# Antibody design against a C2H2-type domain-containing protein

The antibody Fv covers a mixed surface on its target, a C2H2-type domain-containing protein. VH meets an acidic loop and helix, and its CDR-H3 lies against a largely nonpolar patch. VL touches the same acidic loop and a strand bearing a lysine.

Target: MGVAYNLTCKRCSYNQNVFLGIGFRYMYLTDILEWYEEPIGKERLREFSKDEITKHVCYHGLYLCNECKFLLNAVYLHLESHSDIYTNRYNCPRCSGVMPAKPIDDEIEAVALACPDCGHANLVCRSYMDWD

Starting Fv: VH: QITLKESGPTLVKPTQTLTLTCTVSGFSITKRDMHWIRQPPGKALEWLGVIDGKGNKYYNAAFMSRLTITKDNSKNQVVLTMNNMDPVDTATYYCARQSLYSRSFNYWGQGTLVTVSS VL: DIQMTQSPSSLSASVGDRVTITCKASQDISIFLAWYQQKPGKAPKLLIYDASSLKTGVPDRFSGSGYGTDFTFTISSLQPEDIATYFCQQVFSSPLTFGQGTKLEIK

The predicted pose of the binder on its target:
Amino acid sequence: MGVAYNLTCKRCSYNQNVFLGIGFRYMYLTDILEWYEEPIGKERLREFSKDEITKHVCYHGLYLCNECKFLLNAVYLHLESHSDIYTNRYNCPRCSGVMPAKPIDDEIEAVALACPDCGHANLVCRSYMDWD
Amino acid sequence: QITLKESGPTLVKPTQTLTLTCTVSGFSITKRDMHWIRQPPGKALEWLGVIDGKGNKYYNAAFMSRLTITKDNSKNQVVLTMNNMDPVDTATYYCARQSLYSRSFNYWGQGTLVTVSS
Amino acid sequence: DIQMTQSPSSLSASVGDRVTITCKASQDISIFLAWYQQKPGKAPKLLIYDASSLKTGVPDRFSGSGYGTDFTFTISSLQPEDIATYFCQQVFSSPLTFGQGTKLEIK
């Protein structure tokens, strides 16, 4: 079960809703395949689903752009079999730089985040909803 | 800063009811599941149960006849009540929170040792 | 209920040794397994989640592997501060269950 948070800046008008964690249909590859929409990852999901021994990690995470500090809320997907590995990757939608391979792995309440727009330290983080 | 802290009596007589309070800061218990776990001296940890953000409760069947978990949202506190205590219930009692990303327990209280003896 | 059987129960090793602890689940739990360190009088500390993912801030001499029912926890070069009890936990289904622990001591 995941949680939705609102991120706001005390200094400027930055305001972003983010959805974080593991939803109901993230436990099995067959479920992930039904809702996962990105074409390359979806084809890789089909390929890995044919291998009975596939590990997966899948959740909604928060990626921090190393170049411009944009915060991207997106699905992390990692697939690993005895013979193959796939991890989905993103480019920053703001600066086109390559996003880190993995989202921020600390809990959002424990991470000091700078405002992506003005650089002011410590976005205000407030939980407001569960999601599936 | 996220903190969890257990409080309550450290000595209880057999047949008495134990009440422990977990005081939470750094997040709202209305938005996260809160668990109770105990550890008898020198033995494995035992999961007791959970109360979710909406107040739904799920108990380990081994304890559910005498276990109640409640919460006070205004104080951000979770309360464990266990009836009919016995010396075998002597343990350190923890409250804990699961990670959103892995469901592992990444935040624990310090724990409180409860001794049950005559 | 899913039983977690951990081996060995106790272990003595020298500083610098490679230490291996195993955990077996009574049914397939995929990767949904965590490893904890617990020092005397302290709460457990999460080291590894999702069977093999290292928690931020945990030294890289700690590692985990496995899937399904058979899992392994390794300290590549034992340090004096690693004296503790180590245990696994499945997070696949309720009731959540823990291994009985491995007490690690320095010779």

The structures and outcomes here are all computational predictions, and no effect on binding has been measured experimentally. Numbering is sequential along each chain. Antibody residues are marked VH or VL, and unmarked residues belong to the target. Each trial modifies the template, the best design so far, and is compared with it.

## CDR-L1 and the Lys55 strand

Trial 1 combines VL I31F with VL S94L, and the design ranks higher. VL Ile31 touches only Lys55, whereas phenylalanine extends along the strand to His56 and Val57. VL position 94, in CDR-L3, makes no consistent contact before or after. The wider coverage is the likelier cause, although this trial cannot separate the substitutions. Both enter the template.

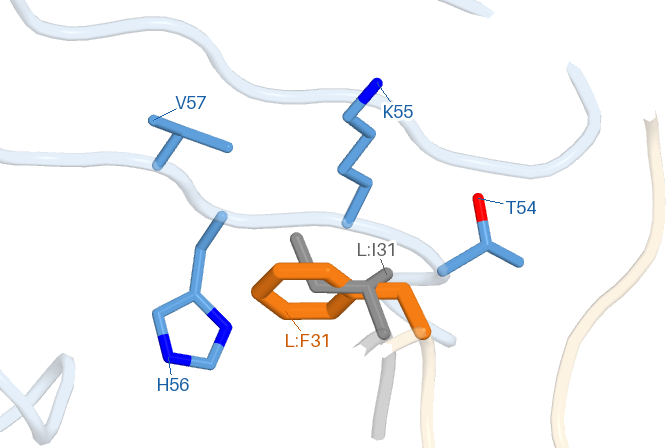
VL I31F beside Lys55, His56 and Val57, with the old side chain in gray, the new one in orange and target residues in blue. In every panel, a dashed line is a polar contact in that particular model; the text follows the consensus of the predictions, so the two can differ.

## CDR-H3 between Leu20 and Glu107

With VH R97L and VH L100D in trial 2, computed binding goes down. VH Leu97 still touches Glu107 but lacks the arginine's salt bridges to Glu107 and Glu109. VH Asp100 gives up leucine's packing against Leu20 and Gly21 and its backbone hydrogen bond to Glu107, and puts a negative charge near that glutamate. Either change could suit this acidic region poorly, and neither is kept.

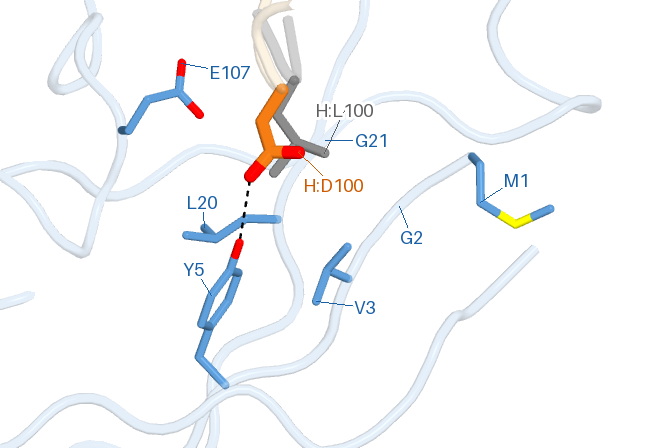
VH L100D with target Leu20, Gly21 and Glu107.

Trial 3, VH L100Y, ranks far lower. The model finds no reliable placement for the antibody, so there are no new contacts to compare. A rigid ring may be too bulky for the space leucine fills beside Leu20 and Gly21.

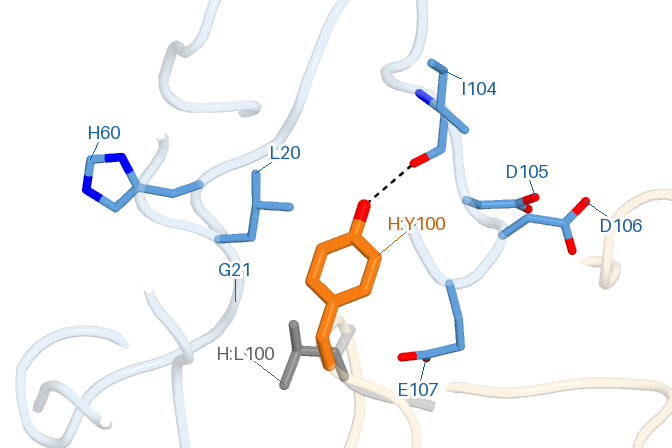
VH L100Y with target Leu20, Gly21, His60 and Glu107.

In trial 4, VH Y101F makes the modelled interaction much weaker. Phenylalanine retains the tyrosine's contacts with Leu20, Gly21 and Tyr59 and adds Asp106. Elsewhere, VH Arg32 switches its salt bridging from Glu107 to Asp106 and Glu109. The hydroxyl may help position CDR-H3, but the contacts do not explain so large a drop.

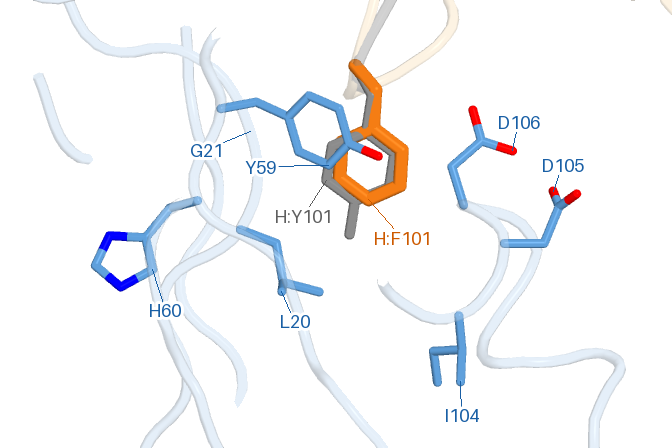
VH Y101F with target Leu20, Gly21, Tyr59 and Asp106.

## The strands and the nonpolar patch

Trial 5 pairs VL F31L with VL L54I and is expected to give a weaker binder. VL Leu31 holds Lys55 but no longer reaches His56 or Val57. VL position 54, in CDR-L2, only grazes the target with either side chain, which points to the lost strand coverage as the more probable cause.

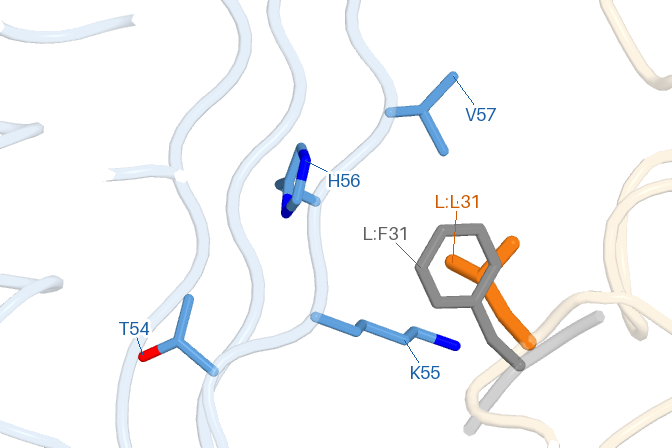
VL F31L beside the target strand from Thr54 to Val57.

VH L100N, in trial 6, is far less likely to bind, by the model. No dependable bound structure emerges. Asparagine is close to leucine in size but polar, suggesting that the Leu20 patch calls for nonpolar character as well as fit.

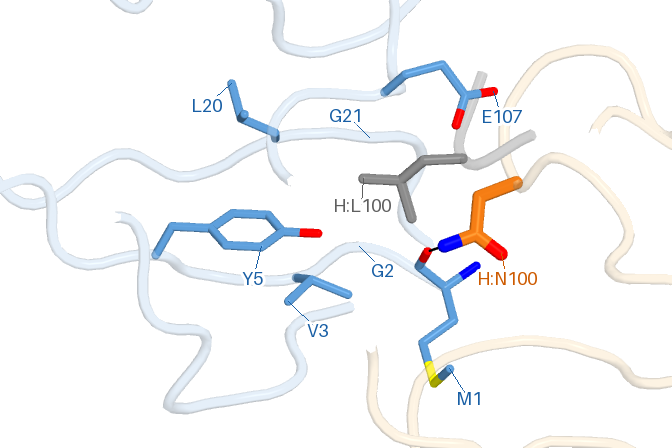
VH L100N with target Val3, Leu20, Gly21 and Glu107.

Trial 7 introduces VH K31V and VL S53R, and ranks lower. In CDR-H1, valine keeps the lysine's contact with Met129 and trades Tyr128 for Val3 and Ser127. In CDR-L2, arginine replaces the serine's hydrogen bond to Lys55 with one to Tyr76 and brings positive charge close to Lys102. Repulsion may contribute, though neither substitution is tested alone.

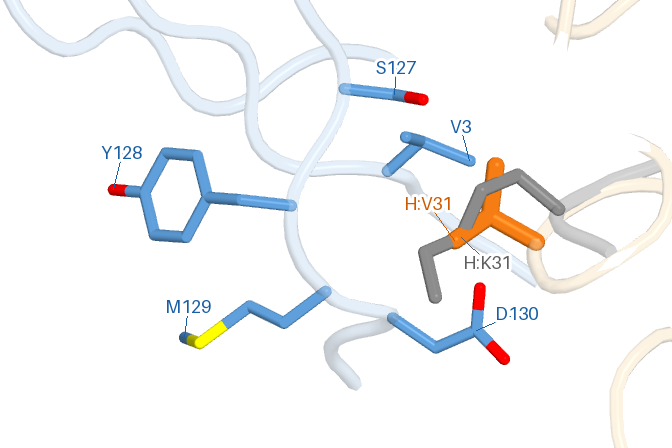
VH K31V with target Val3, Ser127, Tyr128 and Met129.

With VL F31P in trial 8, computed binding stays about level. Proline loses Lys55 and His56 but keeps Val57, which VL Asp50 now also touches. Isoleucine and leucine both miss Val57, so reaching it may matter more than aromaticity. The template retains phenylalanine.

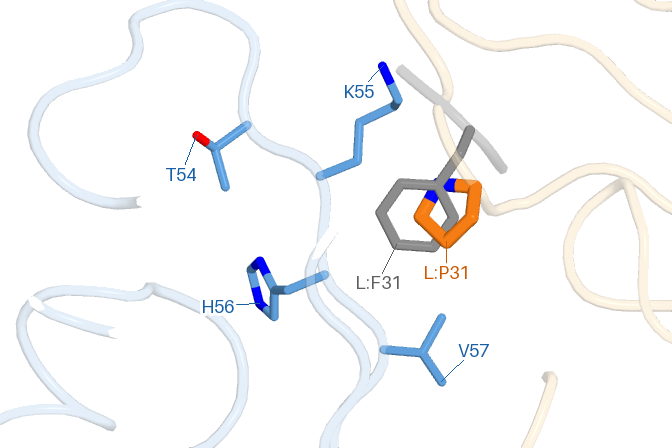
VL F31P beside target Lys55, His56 and Val57.

## The acidic stretch, CDR-H3 and CDR-L1

Trial 9 makes the substitution VH R97K, and the modelled interaction gets stronger. Lysine preserves the packing and salt bridge with Glu107 but lets go of Glu109. VH Arg32 takes up Glu109 and hydrogen-bonds to Tyr5, while VH Lys31 pairs with Asp130 and VH Ser99 loses its hydrogen bond to Glu107. The benefit may come from this redistribution around a smaller cationic group. VH Lys97 joins the template.

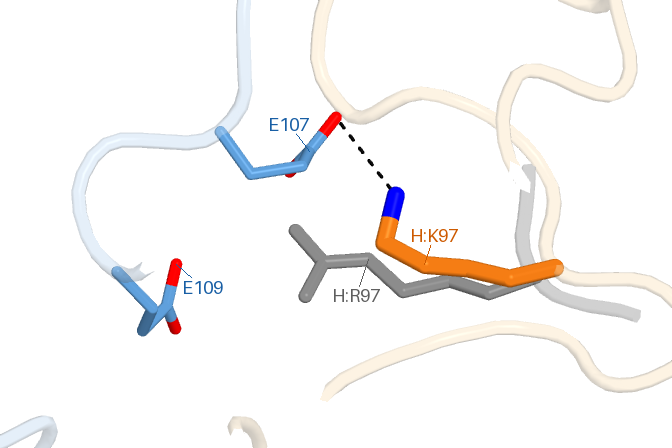
VH R97K with target Glu107 and Glu109.

VL F32K, in trial 10, ranks about the same. Neither side chain engages the target consistently from this CDR-L1 position, which probably explains why such different chemistry is tolerated. The substitution is not carried forward.

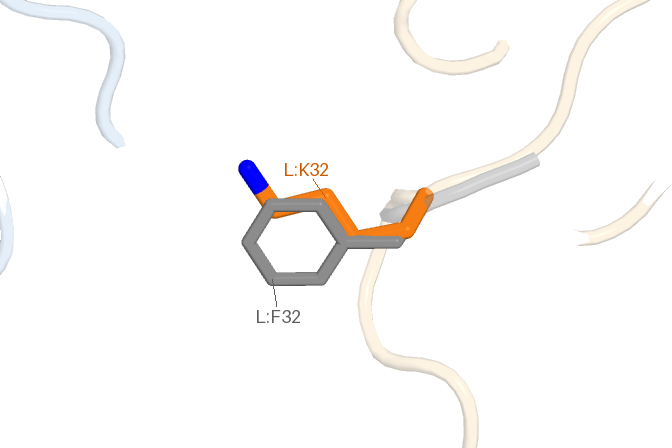
VL F32K, with no target residue near enough to be drawn.

Trial 11 combines VH S99V and VH Y101N, and computed binding falls sharply. The complex is too uncertain for its contacts to be read. In the template, VH Ser99 just brushes Glu107, while VH Tyr101 rests against Leu20, Gly21, Tyr59 and Asp105. Removing that ring is a plausible cause, but the branched valine could also disturb the loop.

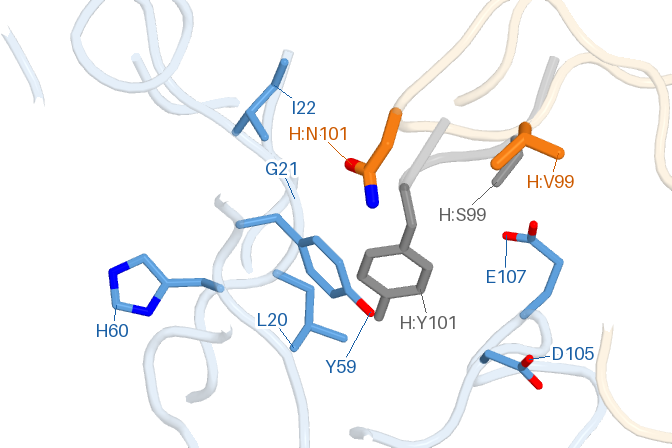
VH S99V and VH Y101N with target Leu20, Tyr59, Asp105 and Glu107.

The reversion VL F31I in trial 12 ranks lower. Contact again shrinks to Lys55, and hydrogen bonds disappear between VL Tyr49 and Lys102 and from VL Asp50 and VL Ser52 to Lys55. Because VL Leu94 stays in place, this comparison shows that the model prefers phenylalanine to isoleucine in its own right.

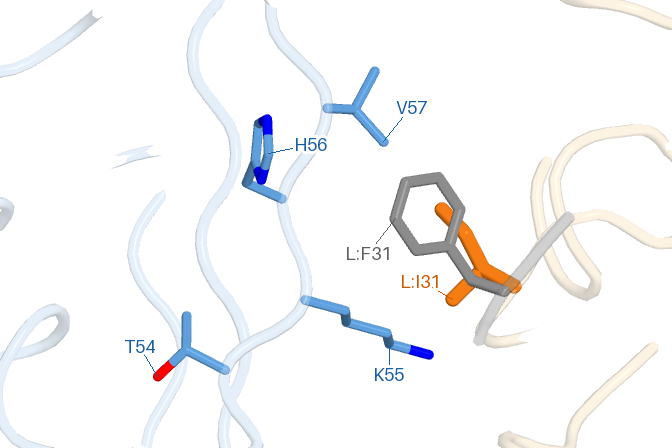
VL F31I beside the target strand from Thr54 to Val57.

Trial 13, VH S99K, is expected to be a much weaker binder. Serine's light touch on Glu107 gives way to a complex that cannot be modelled with confidence. Although the neighborhood is acidic, the loop may lack room for a long side chain.

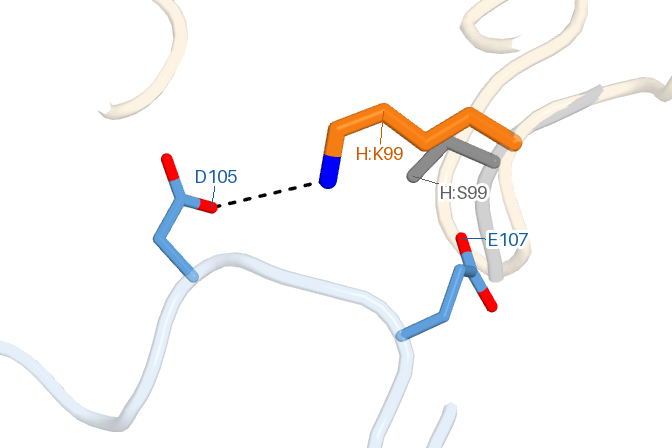
VH S99K with target Asp105 and Glu107.

With VH Y101H in trial 14, the design ranks far lower. Histidine keeps Tyr59 but loses Leu20, Gly21 and Asp105, and VH Tyr107 loses its packing against Asp106. The smaller, more polar ring seems unable to span the surface that tyrosine covers.

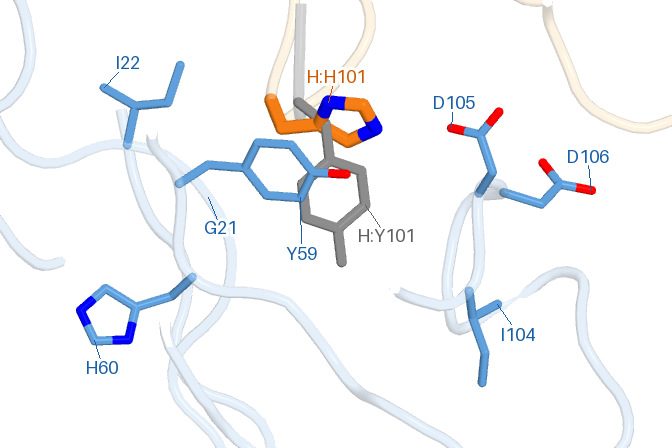
VH Y101H with target Gly21, Tyr59 and Asp105.

## CDR-H1 and the C-terminal strand

Trial 15 tests VH K31F, and computed binding goes up. Lysine touches Val3 and Ser127 and forms a salt bridge with Asp130. Phenylalanine gives up that bridge but lies against Val3 and the whole run from Ser127 to Asp130. The broader packing appears to outweigh both this loss and that of the VH Arg32 bridge to Glu109. This design becomes the template.

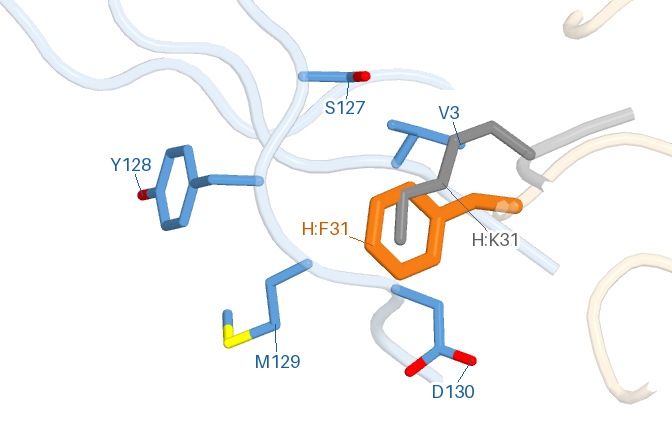
VH K31F with target Val3 and Ser127 through Asp130.

## CDR-L2 and the adjoining framework

In trial 16, VL Y49K and VL D50W leave the modelled interaction essentially unchanged. The framework lysine replaces tyrosine's hydrogen bonds to Lys102 and Asp105 with a salt bridge to Asp105. Tryptophan exchanges a backbone hydrogen bond with Lys55 for packing against Val57 and Tyr59. Elsewhere, VH Lys54 loses its bridge to Asp130. Gains and losses may cancel, and the template stands.

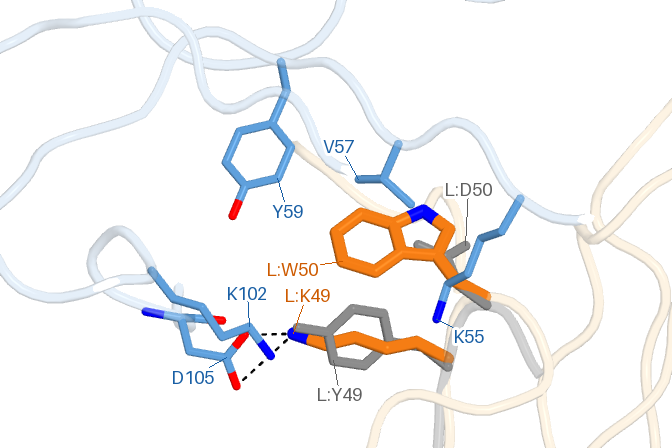
VL Y49K and VL D50W with target Lys55, Val57, Tyr59, Lys102 and Asp105.

## The interface as a whole

The best design comes from trial 15 and ranks far higher than the start. It carries VH K31F, VH R97K, VL I31F and VL S94L, although the contribution of VL S94L alone is unknown.

Final Fv: VH: QITLKESGPTLVKPTQTLTLTCTVSGFSITFRDMHWIRQPPGKALEWLGVIDGKGNKYYNAAFMSRLTITKDNSKNQVVLTMNNMDPVDTATYYCAKQSLYSRSFNYWGQGTLVTVSS VL: DIQMTQSPSSLSASVGDRVTITCKASQDISFFLAWYQQKPGKAPKLLIYDASSLKTGVPDRFSGSGYGTDFTFTISSLQPEDIATYFCQQVFSLPLTFGQGTKLEIK

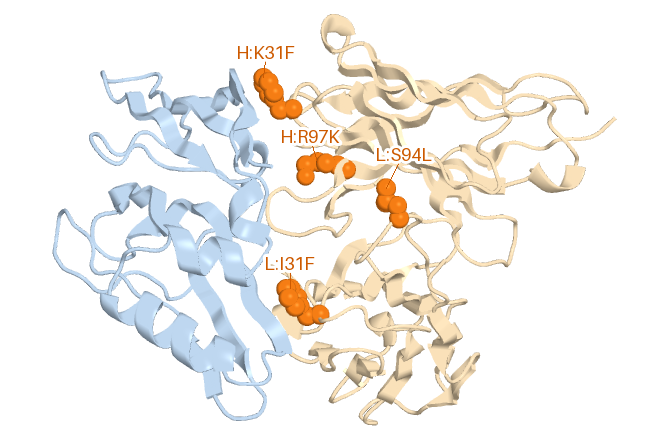
The final complex, with the target in pale blue, the antibody in pale orange and side chains that differ from the start as orange spheres.

The predictions favor a CDR-H3 core of VH Leu100 and VH Tyr101 over Leu20, Gly21 and Tyr59, with the small VH Ser99 beside them. Around Glu107 they favor positive charge from VH Arg32 and VH position 97, where lysine outranks arginine.

On the strands, the model prefers side chains that extend the packing. Phenylalanine at VH 31 covers Ser127 through Asp130, and phenylalanine at VL 31 reaches Val57, as does the similarly ranked proline. CDR-L2 and the adjoining framework supply hydrogen bonds to Lys55, Lys102 and Asp105, with some freedom at the VL 49 and VL 50 pair. VL 32 also tolerates lysine.

The predictions argue against acidic, polar or bulky aromatic residues at VH 100, lysine at VH 99, isoleucine at VL 31, and even conservative replacements of VH Tyr101. More tentatively, they discourage like charges near Glu107 or Lys102.